Tuning an antibody Fv against 7,8-dihydroneopterin aldolase

The starting design is an antibody Fv that sits across a short helix, some strands and a long loop of 7,8-dihydroneopterin aldolase, a folate pathway enzyme from Actinomycetota. All structures and binding outcomes here come from computer prediction, not from experiment.

Target sequence: MDEIRLRGLTVTGHHGVFEQEKREGQPFVIDATLGVDTREAARTDHLGDTVDYGALADELAEIVAGPSFDLIETLAERLAETALELAGVQWVEIVVHKPQAPIARQFADVAVKIRRERS

Starting design: VH: QVQLQQPGAEVVKPGASVRLSCKASGYTFTSSSINWVKQRPGQGLEWIGNIFPGFGMTNHNEKFKSKATLTADTSSSTAYMQLSSLTSDDSAVYYCARGAPGDFALDYWGQGTTLTVSS VL: DVQMTQSPASLSVSVGETVTITCRASENIEFFLAWYQQKQGKSPQLLVYAADILAAGVPSRFSGSGSGTQYSLKINSLQSEDFGSYYCQHAFFSSSTFGSGTKLEIK

Computed backbone of the complex, before any changes:
Amino acid sequence: MDEIRLRGLTVTGHHGVFEQEKREGQPFVIDATLGVDTREAARTDHLGDTVDYGALADELAEIVAGPSFDLIETLAERLAETALELAGVQWVEIVVHKPQAPIARQFADVAVKIRRERS
Amino acid sequence: QVQLQQPGAEVVKPGASVRLSCKASGYTFTSSSINWVKQRPGQGLEWIGNIFPGFGMTNHNEKFKSKATLTADTSSSTAYMQLSSLTSDDSAVYYCARGAPGDFALDYWGQGTTLTVSS
Amino acid sequence: DVQMTQSPASLSVSVGETVTITCRASENIEFFLAWYQQKQGKSPQLLVYAADILAAGVPSRFSGSGSGTQYSLKINSLQSEDFGSYYCQHAFFSSSTFGSGTKLEIK
């Protein structure tokens, strides 16, 4: 199956359990991979026959910037649900990166990766 | 070895602008923030703002929002602070410091640039 | 914005004494508090982060404590190299506030 990939979508969000996270926010980085069949869009060359990844980026950004969730697992689930509502998307892989997670240890990144399919 | 290198002194005239530099080495420049701190002679520390070069995000103490512009050049691992409309009140030592991910403490400091605003 | 009230403004003490410096935050800042030491003519240096964790190389006579809105830096058995200025700091992603500082002088 063909894929559409949106990588590095960076948005300030307020997700986390600490009051400071909920108040001030921090950067989150989203990767989304969509399982699609691109052949019909390629045949017709019509925007209406493909996934509008610009509109998807806007919708995902709104969720990341929106109401706070305590867990990035919950955020990832909501992003996957939104991506699967788009016509033609058969499955989605979401990675939520929280590189500034408030952990008093040295680390490079904290991320959650999920895959969801149409039932 | 983490190092933040700043020029030792700058002398400028009232009304001018100046751009202070902070060259980072010994770590991945995009993994941490660079913070700017003002200290007038005999006075305490005052946070000006930060930049997260990996995300292209900046934040300011409200007091300095119109005074200071924070930028970074990832290719040279250098952060910059431009101070505008200089007055004698801007005469101070200006430090850059690295903010650690997760706890946001300033774990490494430059030696400071002494800015003198004089006719 | 968080306001930080640091006390005392100065202390005159002798080597061997125990010193406590306090900071009060205007709101709950959880563990997002650090302490710095600044010797005359030098850059500040991190002593404590996350309220109670010593930075690398800091002697065990230093300790941080506190939670919520009340935080302390304690120096047991003060040494001659400990004289200088001390600052607390609240910091997170988009904001930071330093306390006004405490000057620790030899008696």
């Amino acid at each position: 199956m063909d894929e559409i990939r949106l990588r590095g979508l960076t948005v300030t969000g307020h997700h986390g359990v600490f009051e400071q996270e909920k108040r001030e926010g921090q950067p989150f980085v989203i990767d989304a991979t969509l399982g699609v069949d691109t052949r019909e869009a390629a045949r017709t060359d019509h925007l209406g026959d493909t996934v509008d990844y610009g509109a998807l980026a806007d919708e995902l950004a709104e969720i990341v910037a929106g109401p706070s969730f305590d867990l990035i697992e919950t955020l990832a689930e909501r992003l996957a649900e939104t991506a699967l509502e788009l016509a033609g998307v058969q499955w989605v892989e979401i990675v939520v990166h929280k590189p500034q997670a408030p952990i008093a240890r040295q680390f490079a990144d904290v991320a959650v990766k999920i895959r969801r399919e149409r039932s | 070895q983490v190092q933040l290198q700043q020029p030792g002194a700058e002398v400028v005239k009232p009304g001018a602008s100046v751009r202070l530099s902070c060259k980072a080495s010994g770590y991945t420049f995009t993994s941490s923030s660079i913070n700017w701190v003002k200290q007038r002679p005999g006075q305490g520390l005052e946070w000006i703002g930060n930049i997260f070069p990996g995300f292209g995000m900046t934040n300011h103490n409200e007091k300095f929002k119109s005074k200071a512009t924070l930028t970074a050049d990832t290719s040279s691992s250098t952060a910059y602070m431009q101070l505008s409309s200089l007055t004698s009140d801007d005469s101070a030592v200006y430090y850059c410091a690295r903010g650690a991910p997760g706890d946001f403490a300033l774990d490494y400091w430059g030696q400071g640039t002494t800015l003198t605003v004089s006719s | 914005d968080v306001q930080m009230t640091q006390s005392p403004a100065s202390l005159s003490v002798s080597v061997g004494e125990t010193v406590t410096i306090t900071c009060r935050a205007s709101e709950n800042i959880e563990f997002f508090l650090a302490w710095y030491q600044q010797k005359q003519g030098k850059s500040p240096q991190l002593l404590v982060y996350a309220a109670d964790i010593l930075a690398a190389g800091v002697p065990s006579r230093f300790s941080g404590s506190g939670s919520g809105t009340q935080y302390s830096l304690k120096i047991n058995s003060l040494q001659s190299e400990d004289f200088g200025s001390y600052y607390c700091q609240h910091a997170f992603f988009s904001s930071s506030t330093f306390g006004s500082g405490t000057k620790l002088e030899i008696k």

HC and LC mark the binder's heavy and light chains, each numbered sequentially. In CDR-H2, HC Phe52, Phe55 and Met57 cover the target's strands around Pro27 and the start of its Pro99 to Ala108 loop. LC Glu30, Phe31 and Phe32 gather around target Phe18, and LC Glu27 forms a salt bridge with target Arg23. CDR-L3 follows the helix, where LC Ser94 and Ser95 hydrogen-bond to target Glu24. Each mutant is built on the running best and compared with it.

What does HC p.Phe55Trp + p.Gly102Val do? Phe55 rests against target Thr10, Pro27, Val29, Pro99 and Gln100, while Gly102, in CDR-H3, skims the long loop.

Result: Predicted affinity falls sharply, and the mutant cannot be placed reliably on the target. Both replacements add bulk, so crowding is plausible, but either could be responsible.

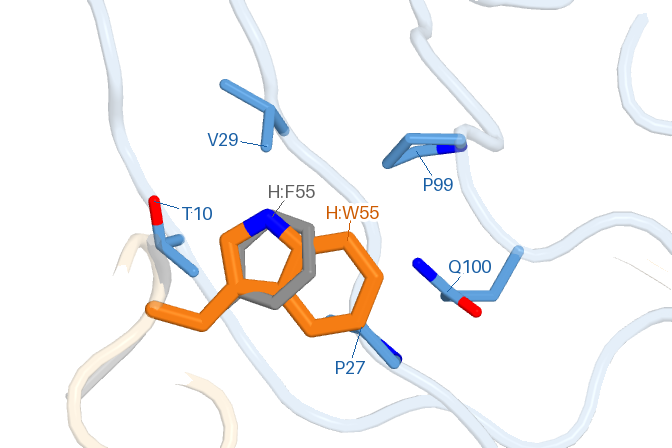
HC p.Phe55Trp laid onto the earlier pose near target Thr10, Pro27, Val29, Pro99 and Gln100, with the old side chain gray, the new one orange and target residues blue. Throughout, dashed lines are the polar contacts of just the one model drawn; a bond that most other predictions lack is treated as absent in the text.

How does HC p.Gly102Thr fare alone? The glycine lies lightly against target Gln100 to Ile103 and Phe107.

Result: Computed binding goes down steeply, with no trustworthy pose. There may be no room for a branched side chain, or CDR-H3 may need a backbone shape that glycine adopts most easily.

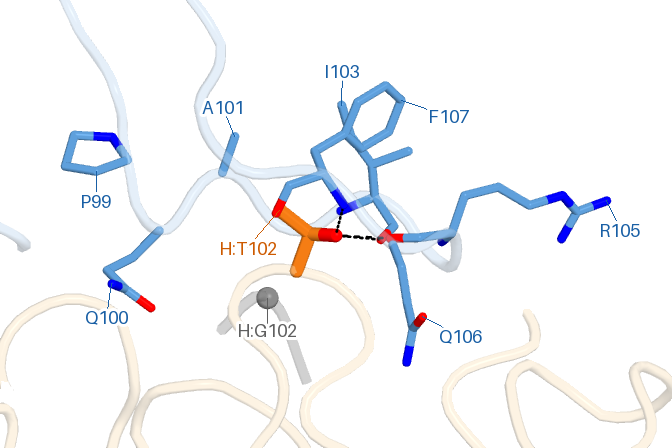
HC p.Gly102Thr beside target loop residues including Gln100, Ala101, Ile103 and Phe107.

What comes of adding a hydroxyl with HC p.Phe52Tyr? The phenylalanine leans on target Gln100.

Result: Predicted affinity rises, and this mutant becomes the running best. Tyr52 keeps the same partner. Elsewhere, HC Phe104 and LC Phe92 reach target Pro102 and HC Met57 reaches target Thr12, while LC Phe31 leaves Pro102 and the LC serines lose their backbone hydrogen bonds to target Glu24. The hydroxyl makes no evident bond, so the benefit may come from a small resettling of the interface.

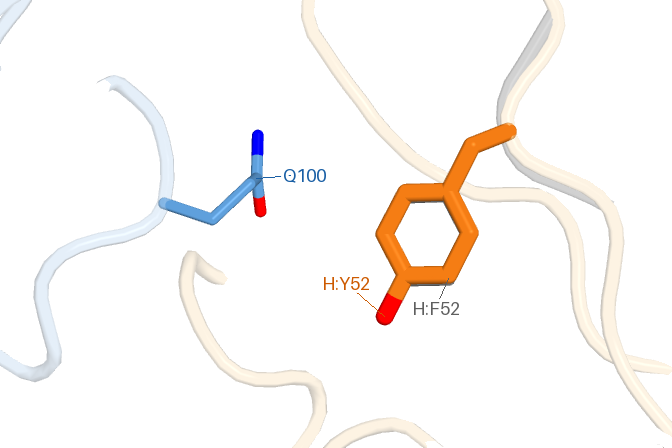
HC p.Phe52Tyr next to target Gln100.

What about two more tyrosines, HC p.Phe55Tyr + LC p.Glu30Tyr? Phe55 now touches target Thr10, Pro27, Val29 and Pro99. Glu30, in CDR-L1, meets target Phe18 and Glu19 and hydrogen-bonds to the backbone of Glu19 and Gln20.

Result: The pair is expected to reduce affinity. HC Tyr55 loses target Val29, and LC Tyr30 lies against target Phe18 and Gln20 without the hydrogen bonds. Other contacts shift both ways, including a new backbone bond from HC Gly102 to target Ile103. The local losses may outweigh the gains, though the two replacements cannot be separated.

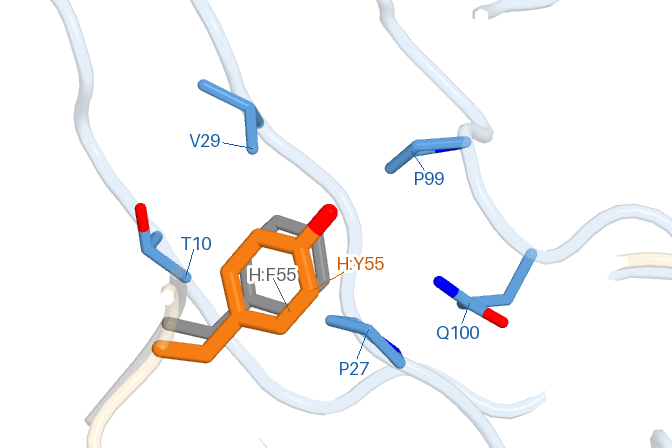
HC p.Phe55Tyr among target Thr10, Pro27, Val29, Pro99 and Gln100.

How does the interface respond to HC p.Gly102Tyr + LC p.Phe31His? In the running best, Gly102 hydrogen-bonds through its backbone to target Gln100, and Phe31 sits against target Phe18.

Result: A large drop in predicted affinity follows, and the binding position becomes uncertain. Since threonine alone was costly at HC 102, tyrosine there is the natural suspect, although the more polar histidine could also weaken the aromatic contact.

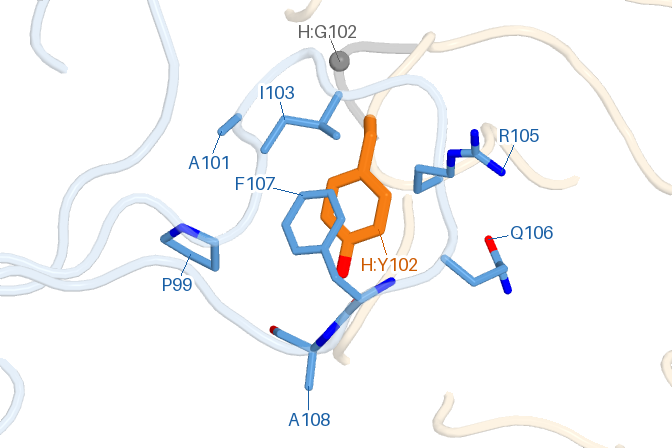
HC p.Gly102Tyr laid onto the earlier pose, near target Pro99, Ala101, Ile103 and Phe107.

What if one ring is added and another removed, in LC p.Glu30Phe + p.Phe93Ser? Glu30 still bonds to the backbone of target Glu19 and Gln20, and Phe93, in CDR-L3, covers target Gly25, Gln26 and Pro27.

Result: This combination is expected to hurt badly, and it yields no dependable complex. Phenylalanine cannot make glutamate's hydrogen bonds, and serine offers little surface to the strand. Either loss could matter.

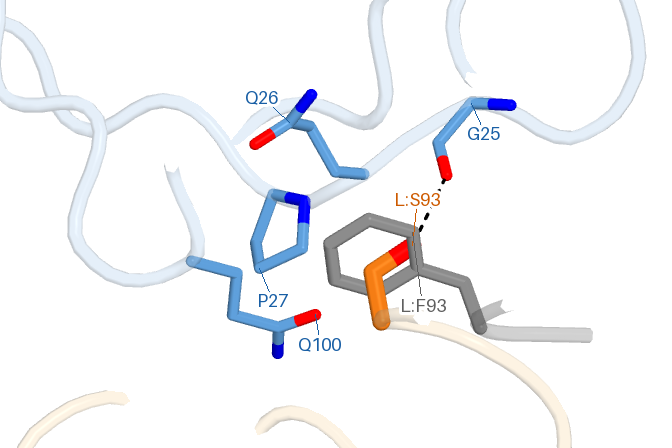
LC p.Phe93Ser near target Gly25, Gln26, Pro27 and Gln100.

What is the effect of HC p.Tyr52Ile? The tyrosine ring rests on target Gln100.

Result: Computed binding goes far down, and the pose is no longer reliable. Phenylalanine and tyrosine both support a complex, which suggests that a flat ring fits here in a way that a shorter, branched side chain cannot.

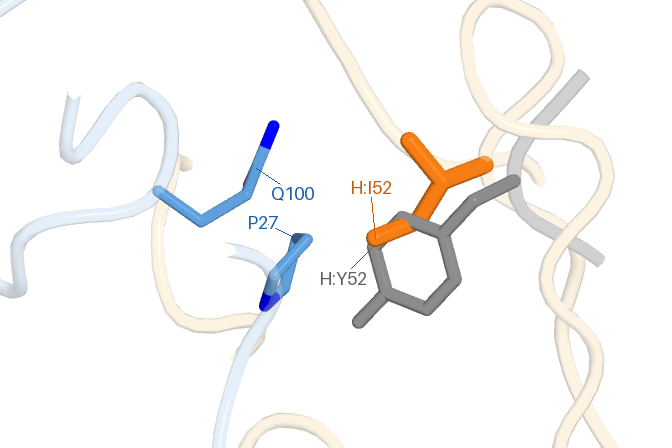
HC p.Tyr52Ile near target Pro27 and Gln100.

Where does HC p.Ala100Gln lead? This CDR-H3 alanine only grazes target Gln100.

Result: The replacement is expected to enhance affinity and joins HC Tyr52 in the running best. The new glutamine is just as marginal a contact, so the interface does not explain the gain. An effect on the shape of CDR-H3 is one possibility.

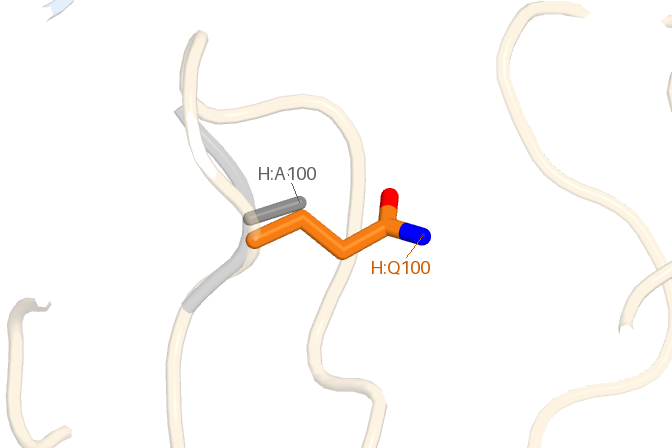
HC p.Ala100Gln, with no target residue close enough to be drawn.

Does LC p.Ile53Asn matter? This CDR-L2 isoleucine sits at the rim, just brushing target Ala104.

Result: Predicted affinity falls. Asparagine also brushes Ala104, and LC Phe31 regains target Pro102, but HC Phe55 loses target Val29 and Gln100, and HC Phe104 loses Pro102. A nonpolar neighbour may suit the alanine better and help keep the whole Fv seated.

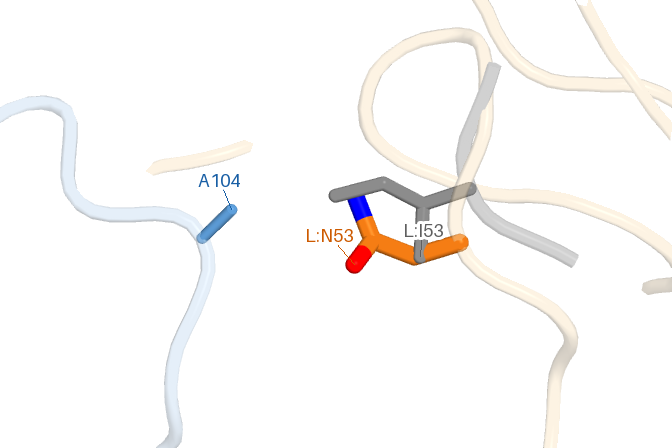
LC p.Ile53Asn beside target Ala104.

What does a positive charge do in LC p.Ser95Lys? The serine hydrogen-bonds to target Glu24 on the helix.

Result: Computed binding stays about level, and the running best keeps serine. Lysine lies along Glu24 and forms a salt bridge with it. The cost of immobilising and partly desolvating a long, charged side chain may cancel the attraction.

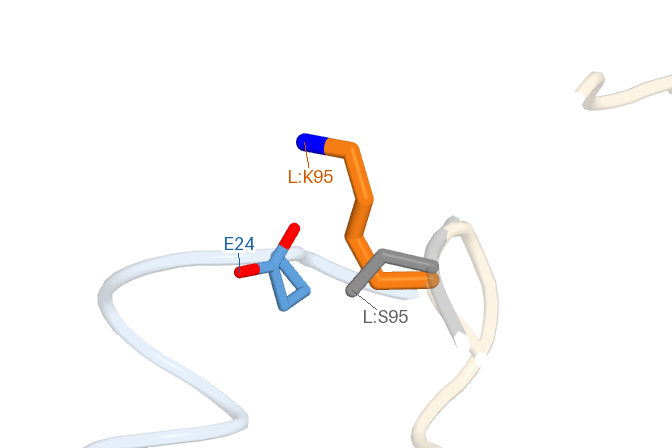
LC p.Ser95Lys with target Glu24.

What happens on either side of HC Gly102 with HC p.Pro101Lys + p.Asp103Pro? Pro101 is in faint contact with target Gln100, Ile103 and Phe107, and Asp103 with target Gln100.

Result: Computed binding goes up, and both replacements enter the running best. HC Lys101 hydrogen-bonds to the backbone of target Pro99 and Ala108 and lies against Phe107, while HC Pro103 meets target Ala104 and Gln106. HC Gln100 now reaches target Gln106, HC Gly102 pairs backbone to backbone with target Ile103, and LC Phe31 touches that residue too. CDR-H2 gives up some contacts. Lysine's amine suits backbone carbonyls, and the relocated proline may brace CDR-H3 against the loop, but neither can be credited alone.

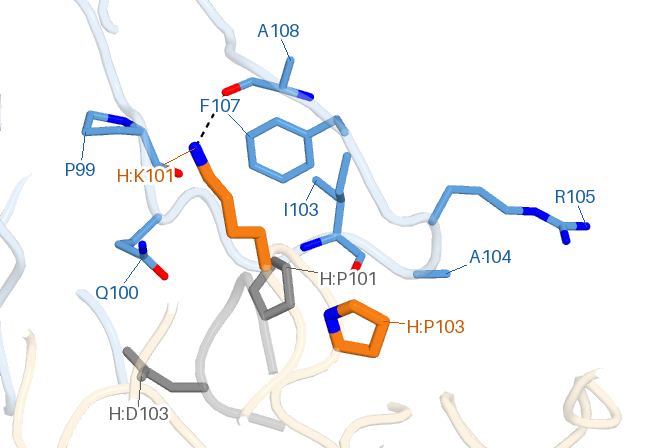
HC p.Pro101Lys + p.Asp103Pro along the target loop, including Pro99, Ala104, Phe107 and Ala108.

How does LC p.Phe92Ile compare? Phe92 spans target Gln20, Glu21 and Glu24 on the helix and Pro102 on the long loop.

Result: This replacement is expected to hurt. Isoleucine keeps Gln20 and Glu24 but misses Glu21 and Pro102, and LC Ser94 loses a backbone hydrogen bond to target Glu24. The ring's reach probably lets it bridge helix and loop.

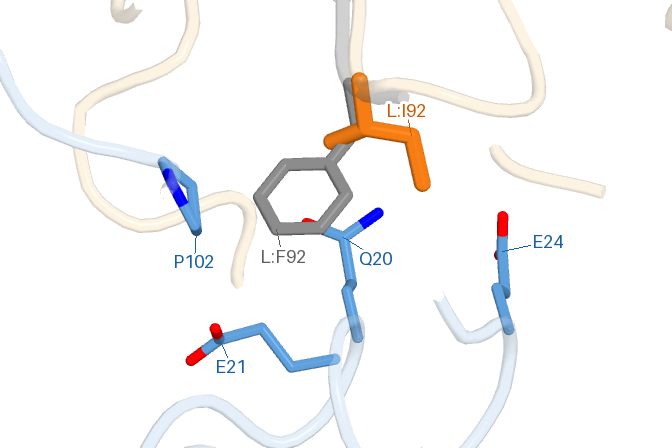
LC p.Phe92Ile among target Gln20, Glu21, Glu24 and Pro102.

What do two acids do in HC p.Ser31Asp + p.Phe55Asp? Ser31, in CDR-H1, hardly reaches target Gln100, while Phe55 covers target Thr10, Pro27 and Pro99.

Result: Predicted affinity falls a long way, and no credible pose emerges. Putting a charge in place of a ring against two prolines is the likelier cause, though Asp31 is not tested separately.

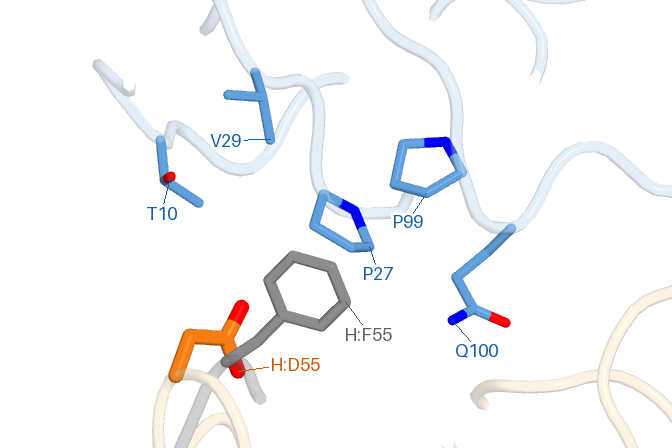
HC p.Phe55Asp near target Thr10, Pro27, Val29, Pro99 and Gln100.

What about the conservative pair LC p.Glu30Asp + p.Phe32Tyr? Glu30 now simply touches target Phe18, and Phe32 contacts both Phe18 and Pro102 of the target.

Result: The mutant is expected to reduce affinity greatly, and its placement is unresolved. Aspartate may be too short, or the hydroxyl may be unwelcome between nonpolar partners. Without a pose, both explanations are guesses.

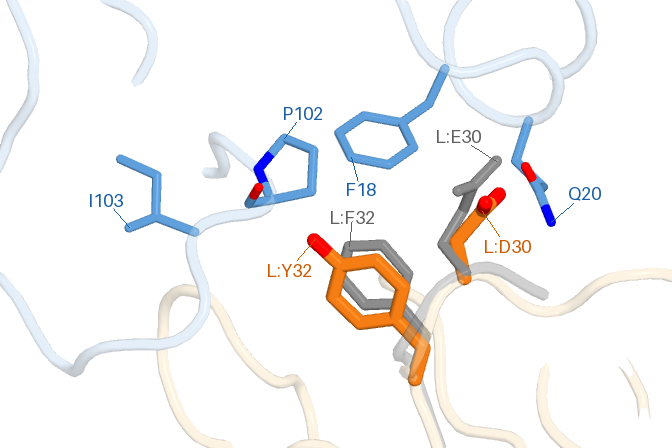
LC p.Glu30Asp + p.Phe32Tyr near target Phe18, Gln20, Pro102 and Ile103.

The best design overall carries HC p.Phe52Tyr + p.Ala100Gln + p.Pro101Lys + p.Asp103Pro and the original light chain. Its predicted binding is far better than the starting design's, and its interface is modelled with confidence.

Final design: VH: QVQLQQPGAEVVKPGASVRLSCKASGYTFTSSSINWVKQRPGQGLEWIGNIYPGFGMTNHNEKFKSKATLTADTSSSTAYMQLSSLTSDDSAVYYCARGQKGPFALDYWGQGTTLTVSS VL: DVQMTQSPASLSVSVGETVTITCRASENIEFFLAWYQQKQGKSPQLLVYAADILAAGVPSRFSGSGSGTQYSLKINSLQSEDFGSYYCQHAFFSSSTFGSGTKLEIK

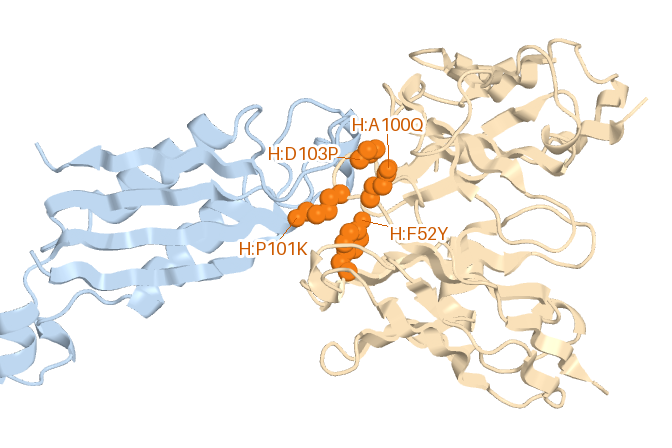
The whole final complex, with the target pale blue, the binder pale orange and the side chains that differ from the start as orange spheres.

The predictions favor a binder that grips the target's Pro99 to Ala108 loop with CDR-H3: glutamine at HC 100, then lysine and proline flanking a glycine at HC 102, with hydrogen bonds to the target's backbone. They also favor rings around that grip, tyrosine at HC 52 against target Gln100 and phenylalanine at LC 92 between helix and loop. Nonpolar isoleucine is preferred to asparagine at LC 53, while serine and lysine at LC 95 serve target Glu24 about equally.

On evidence from paired replacements only, they favor keeping HC Phe55 and LC Phe93 over target Pro27, and LC Glu30, Phe31 and Phe32 around target Phe18. The changes they most clearly disfavor are adding a side chain at HC 102 and trading the ring at HC 52 or LC 92 for isoleucine.